User: The target is an EthD domain-containing protein: MIKVSILYPYRENGHFDVDYYCVTHMPLAAKLFGPSLKGWSVDVGINAGPPGTPPPYVAAGHFLFDSTDDFYKVSKSASEQLMADIPNYTDAGNGTTLISEIRISV

The starting nanobody, numbered sequentially along its chain, is: QVQLVESGGGLVQAGGSLRLSCAASGFIDDIFVDAWFRRAPGKEREFVAAIIVDTGRAFYTDSVKGRFTISRDHAKNTVSLQMNSLRPEDTAVYYCATVDEDTMQFYWGQGTRVTVSA

Predicted complex (target, then binder):
Amino acid sequence: MIKVSILYPYRENGHFDVDYYCVTHMPLAAKLFGPSLKGWSVDVGINAGPPGTPPPYVAAGHFLFDSTDDFYKVSKSASEQLMADIPNYTDAGNGTTLISEIRISV
Amino acid sequence: QVQLVESGGGLVQAGGSLRLSCAASGFIDDIFVDAWFRRAPGKEREFVAAIIVDTGRAFYTDSVKGRFTISRDHAKNTVSLQMNSLRPEDTAVYYCATVDEDTMQFYWGQGTRVTVSA
């Protein structure tokens, strides 16, 4: 199982609409990815390691697929609409993408 | 113009159940998502549950999975939240929200208060 993570950098005075992201953008992604998508989650940054320090990311979206092939089958057709929606919840532009293999989940 | 009205809030003991309902007055031609959010005292509003209207796929915040169920009555154009095994930390004002598919604009209800006593 693989995880696709979109990480949005924390910016002092940056805009990120968490409600829109959770209720509109991520459900739009789920609709466009279809049954290949096995799950998703949203994280909101609290702090870096030390308490009270700015988080490196204001938010992160995560998508679960069985394989990278399953993700790539749907990602190209979905990406234009998903990228066009970004201005509706943030002024940061595209987030940073990490595609990783889940080795252990307990 | 669209107005959303929540009902079904109240006081309940921990372990109890409540069913919230949300009705729309006015017209939204295509609804993309119906959702529930909540605001606990001294906290920011947080996501609880949502349902994608055209697929019926529902999703929940982790703290309510297995306890809360979102459902939609398409004929009445209403969304409900069945809340079971309620805990004191579920105490909040609960808001329904509707997302218009054409504009992606949110419409918010005024909220209904849920109080869960220990």
């Amino acid at each position: 199982m693989i995880k696709v993570s979109i990480l949005y950098p924390y910016r002092e005075n940056g805009h990120f609409d968490v409600d829109y992201y959770c209720v509109t953008h991520m459900p739009l992604a789920a609709k466009l990815f279809g049954p290949s998508l096995k799950g998703w989650s949203v994280d909101v940054g609290i702090n870096a390691g030390p308490p009270g320090t700015p988080p490196p990311y204001v938010a992160a979206g995560h998508f679960l697929f069985d394989s990278t092939d399953d993700f790539y089958k749907v990602s190209k057709s979905a990406s234009e609409q998903l990228m066009a929606d970004i201005p509706n919840y943030t002024d940061a532009g595209n987030g940073t993408t990490l595609i990783s293999e889940i080795r252990i989940s307990v | 113009q669209v107005q959303l009205v929540e009902s079904g809030g109240g006081l309940v003991q921990a372990g109890g159940s409540l069913r919230l309902s949300c009705a729309a007055s006015g017209f939204i031609d295509d609804i993309f998502v119906d959702a529930w959010f909540r605001r606990a005292p001294g906290k920011e509003r947080e996501f609880v549950a949502a349902i994608i209207v055209d697929t019926g796929r529902a999703f929940y915040t982790d703290s309510v999975k297995g306890r809360f169920t979102i459902s939609r009555d398409h004929a009445k154009n209403t969304v409900s939240l069945q809340m079971n095994s309620l805990r004191p930390e579920d105490t909040a004002v609960y808001y329904c929200a509707t997302v218009d598919e054409d504009t992606m604009q949110f419409y918010w209800g005024q909220g209904t208060r849920v109080t869960v006593s220990a």

Advisor: All structures and binding effects here are model predictions, not experimental results.

User: What does A35→F + R57→E do to the nanobody?

Advisor: A35 in CDR1 rests against target V23, and R57 in CDR2 grazes target L37. Predicted binding is much weaker than for the starting design, which remains the incumbent. The variant has no reliable pose. Phenylalanine may crowd the target helix carrying V23, though the charge reversal could also matter.

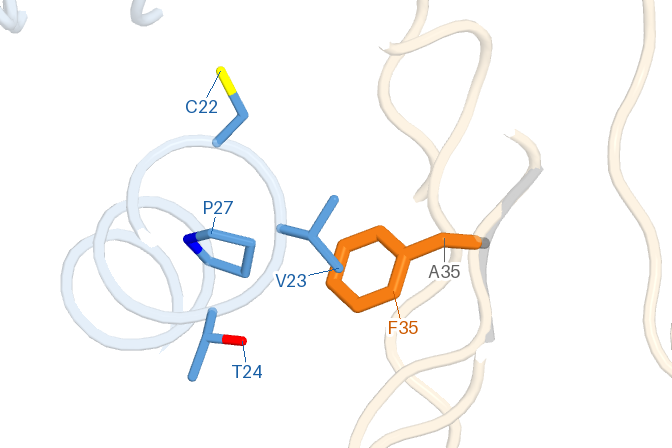
A35→F is overlaid on the earlier pose, with the old side chain gray, the new one orange, and target C22, V23, T24 and P27 blue. Here and below, any dashes link polar atoms that lie close in one sampled model; the text counts only contacts that most of the models share.

User: And F32→L + V33→G?

Advisor: In CDR1, F32 covers target T24, P27 and L28, while V33 brushes target V23 and P27. The pair is expected to reduce affinity sharply, and the model cannot place the binder confidently. Both mutations remove nonpolar surface, probably leaving the helix less well covered.

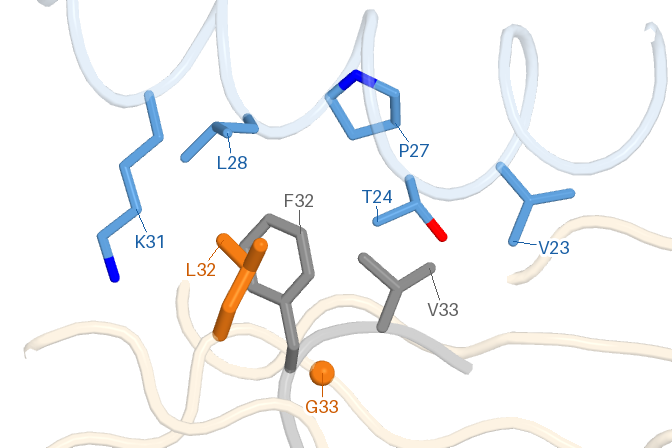
F32→L + V33→G is shown beside target V23, T24, P27, L28 and K31.

User: What about E101→F alone?

Advisor: E101 in CDR3 forms a salt bridge with target K31. Predicted binding is weaker. The new geometry is uncertain, but phenylalanine cannot pair with lysine's charge, which likely explains the loss.

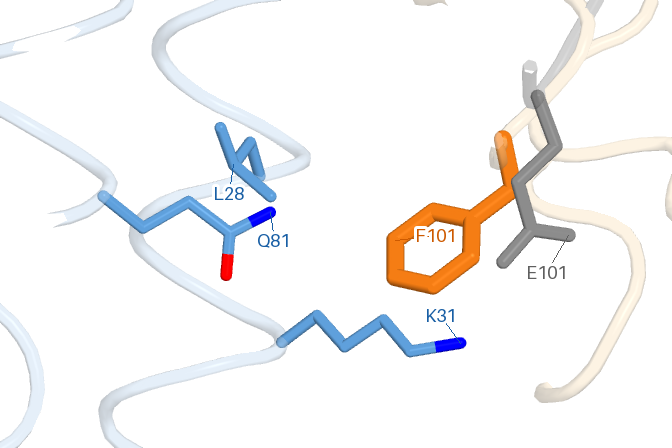
E101→F appears with target L28, K31 and Q81.

User: How does F59→L + F106→R fare?

Advisor: F59 in CDR2 lies against target P27 and W40, and F106 in CDR3 against target Y20, V23 and T24. This trial gives far weaker predicted binding, with no dependable pose. Losing a ring beside the target's proline and tryptophan, or bringing charge onto a largely nonpolar patch, could be responsible.

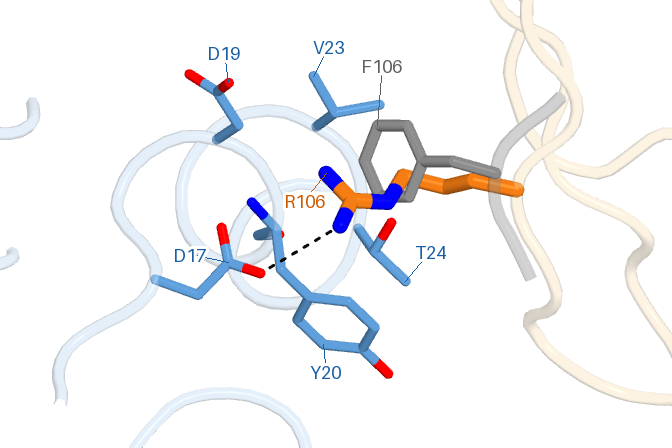
F106→R is shown near target D19, Y20, V23 and T24.

User: What happens with F32→D + F59→G?

Advisor: Both rings meet target P27, with F32 also reaching target T24 and L28, and F59 target W40. A large reduction in affinity is expected. No clear arrangement emerges, plausibly because neither aspartate nor glycine can replace a broad hydrophobic face.

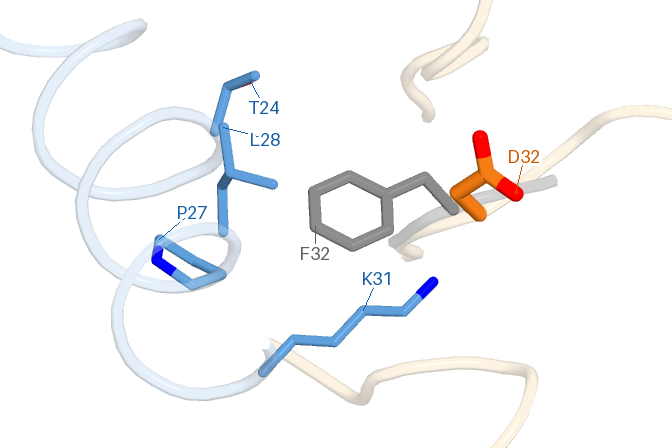
F32→D is laid onto the earlier pose beside target T24, P27, L28 and K31.

User: And D54→S + F59→W?

Advisor: D54 in CDR2 makes another salt bridge to target K31, while F59 contacts target P27 and W40. Predicted binding is much weaker, and the new contacts are uncertain. Serine gives up the charge and tryptophan may be too bulky, but their effects cannot be separated.

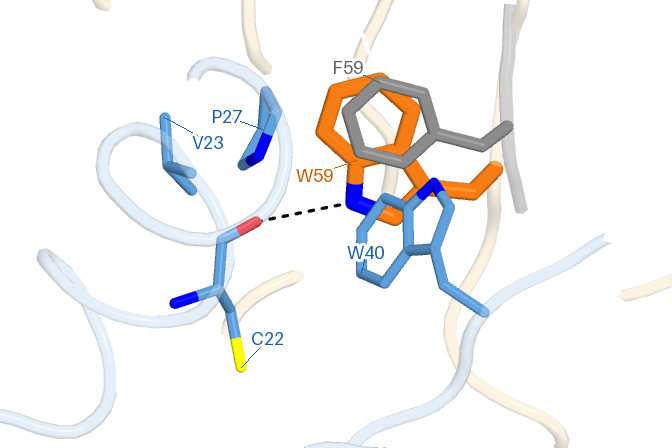
F59→W appears with target C22, V23, P27 and W40.

User: What about R57→K + F59→G?

Advisor: R57 only skims target L37, whereas F59 sits against target P27 and W40. These mutations are expected to reduce affinity greatly, leaving no trustworthy pose. Since lysine preserves the charge at a marginal contact, the missing ring is the likelier cause.

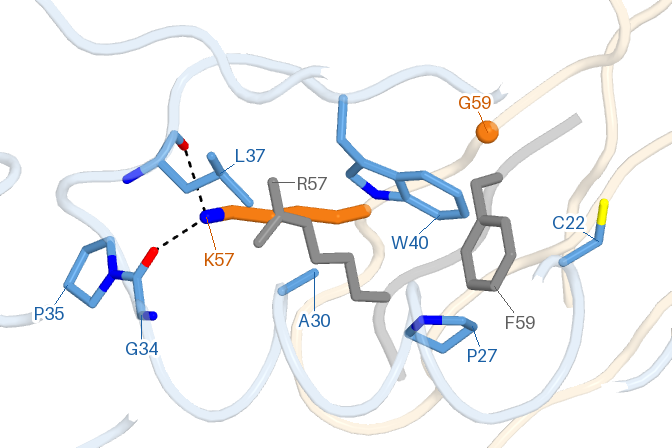
R57→K + F59→G is shown with target residues including P27, L37 and W40.

User: How does V33→F + I52→L compare?

Advisor: V33 lightly touches target V23 and P27, and I52 in CDR2 leans on that same proline. Predicted binding is far weaker. The binder's placement is unresolved; there may be no room for a ring at 33, or leucine's different branching may fit poorly.

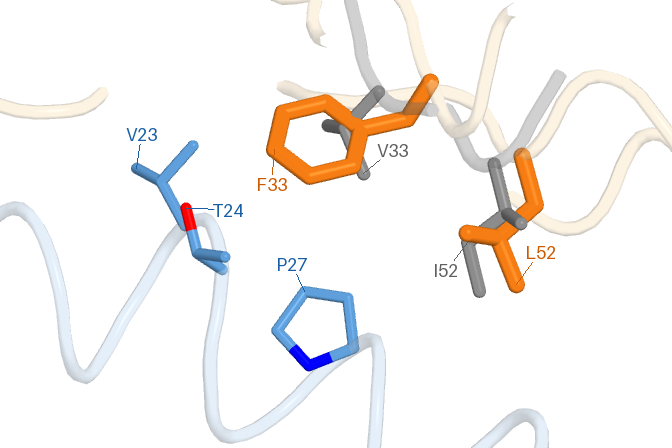
V33→F + I52→L appears beside target V23, T24 and P27.

User: And A35→R by itself?

Advisor: The methyl group of A35 meets target V23. Arginine is expected to reduce affinity severely, and no convincing pose results. Together with the phenylalanine trial, this suggests that the space suits only a small side chain.

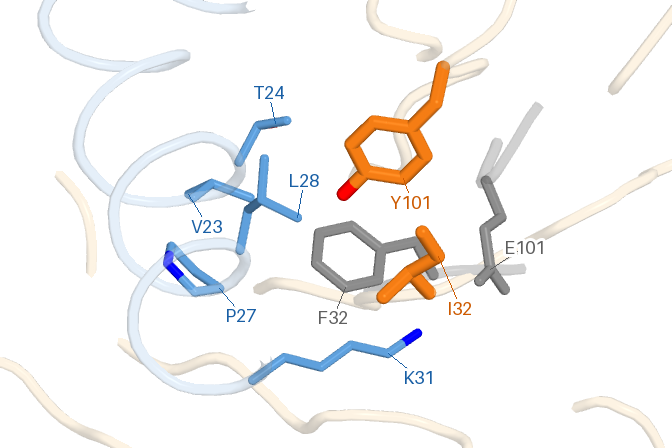
A35→R is overlaid on the earlier pose near target V23 and T24.

User: What does F32→I + E101→Y do?

Advisor: F32 spans target T24, P27 and L28, and E101 pairs with target K31. Predicted binding is weaker, with uncertain geometry. As with E101→F, losing the salt bridge is a plausible cause, though isoleucine's share is unknown.

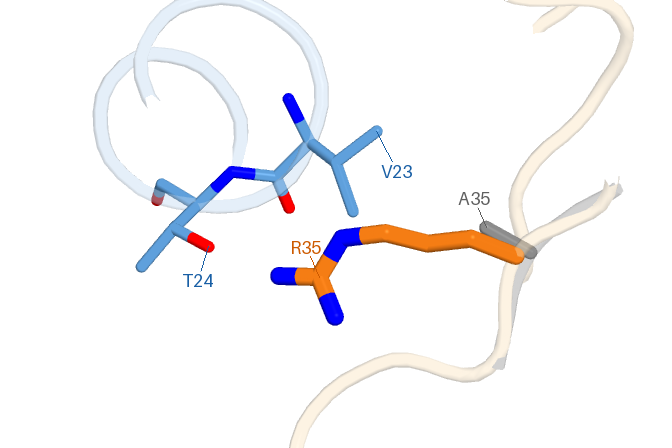
F32→I + E101→Y is laid onto the earlier pose beside target T24, P27, L28 and K31.

User: What about Q105→K + F106→Q?

Advisor: In CDR3, Q105 has no consistent partner, while F106 touches target Y20, V23 and T24. The pair is expected to reduce affinity. The model settles on no firm pose, but polar glutamine probably suits that patch less well than a hydrophobic residue.

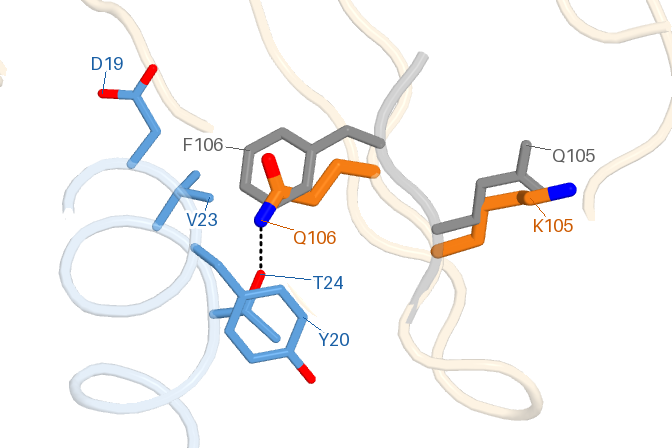
Q105→K + F106→Q is shown with target D19, Y20, V23 and T24.

User: And I52→M + M104→L?

Advisor: I52 contacts target P27, and M104 in CDR3 contacts target T24. Predicted binding is stronger, so this variant becomes the incumbent. M52 and L104 keep the same partners, so the contacts alone do not explain the gain. Either side chain might fit more snugly.

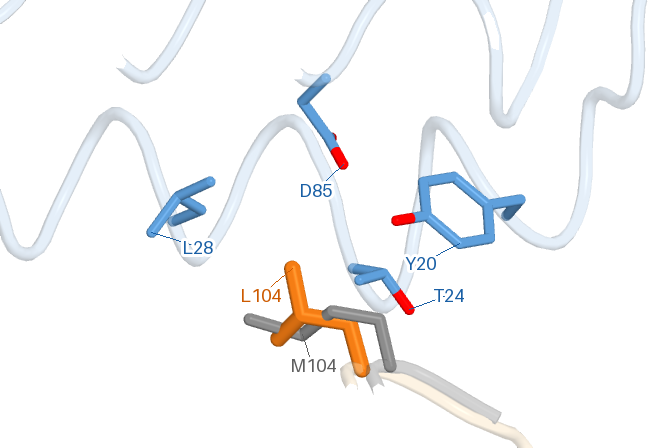
M104→L appears beside target Y20, T24, L28 and D85.

User: How does D54→E + F59→T fare on that background?

Advisor: D54 pairs with target K31, and F59 meets target P27 and W40. Against the new incumbent, predicted binding is much weaker, and the pose is unreliable. Glutamate keeps the charge, which points toward the lost ring, although a longer acid could also misalign the salt bridge.

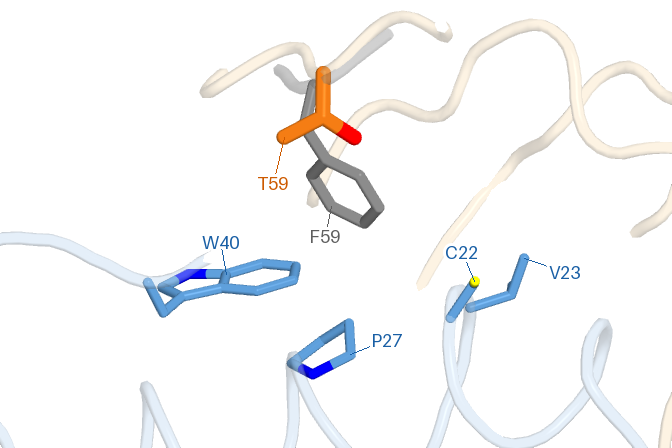
F59→T is shown near target C22, V23, P27 and W40.

User: What about F106→I?

Advisor: In the incumbent, F106 touches target Y20 and V23. This mutation is expected to enhance affinity greatly and is carried forward. I106 retains the contact with Y20, while binder V99 now meets target V23. A smaller, still hydrophobic side chain may let CDR3 settle closer to the helix, without the polarity that glutamine or arginine brings.

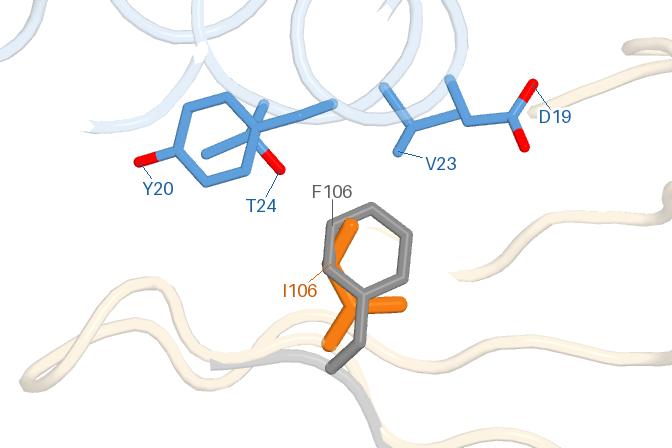
F106→I appears with target D19, Y20, V23 and T24.

User: And F59→Y + L104→F?

Advisor: F59 rests on target P27 and W40, and L104 on target T24. With stronger predicted binding, both mutations join the incumbent. Y59 keeps the ring contacts and adds a hydrogen bond to the backbone of target C22. F104 spreads over target Y20, T24 and L28, and binder F32 regains contact with T24. The hydrogen bond, the wider packing or both could account for the gain.

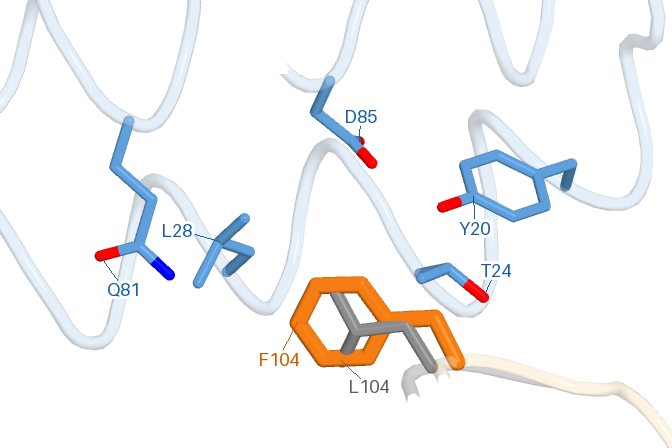
L104→F is shown among target Y20, T24, L28, Q81 and D85.

User: What does M52→I + V99→L do?

Advisor: M52 lies against target P27, and V99 in CDR3 against target V23 and T24. Predicted binding is far weaker, so the incumbent stays. There is no reliable pose to inspect. Leucine may overfill the space at 99, though the return to isoleucine at 52 could contribute.

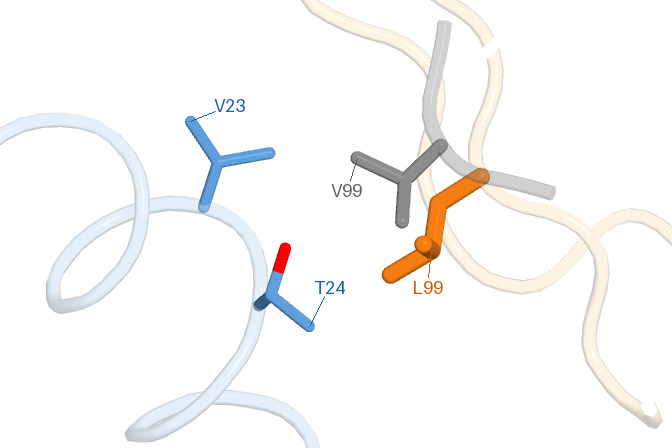
V99→L appears beside target V23 and T24.

User: Which design is best overall, and what does this target want?

Advisor: The best carries I52→M + F59→Y + M104→F + F106→I, with far stronger predicted binding than the start and a confidently modelled interface. Its sequence is: QVQLVESGGGLVQAGGSLRLSCAASGFIDDIFVDAWFRRAPGKEREFVAAIMVDTGRAYYTDSVKGRFTISRDHAKNTVSLQMNSLRPEDTAVYYCATVDEDTFQIYWGQGTRVTVSA

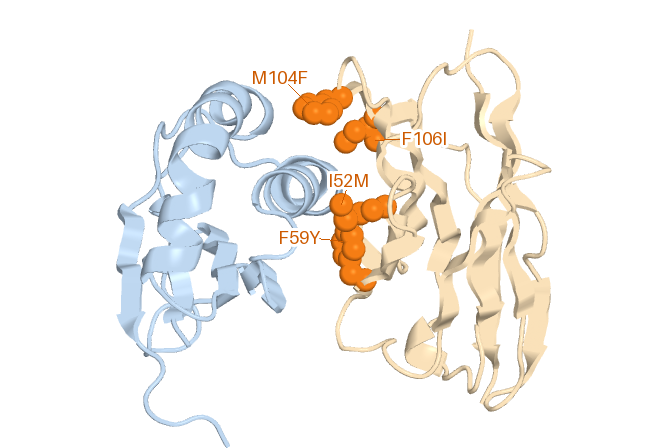
The final complex shows the target in pale blue and the binder in pale orange, with side chains that differ from the start as orange spheres.

The predictions favor a close hydrophobic fit around the target's helical Y20, V23, T24, P27 and L28. On the binder, that means aromatic rings at 32 and 104, isoleucine at 106, methionine at 52, and tyrosine at 59 to reach target W40 and the C22 backbone. Of these preferences, only that at 106 rests on an isolated mutation. Framework F37 and F47 also cover target V23, while framework R45 and W108 meet target D19, though no trial varies them.

The predictions also favor acids at binder 54 and 101 to pair with target K31, alanine at 35, and compact valines at 33 and 99. They argue against crowding those small positions, dropping either salt bridge, removing the ring at 59, or putting a polar or charged side chain at 106.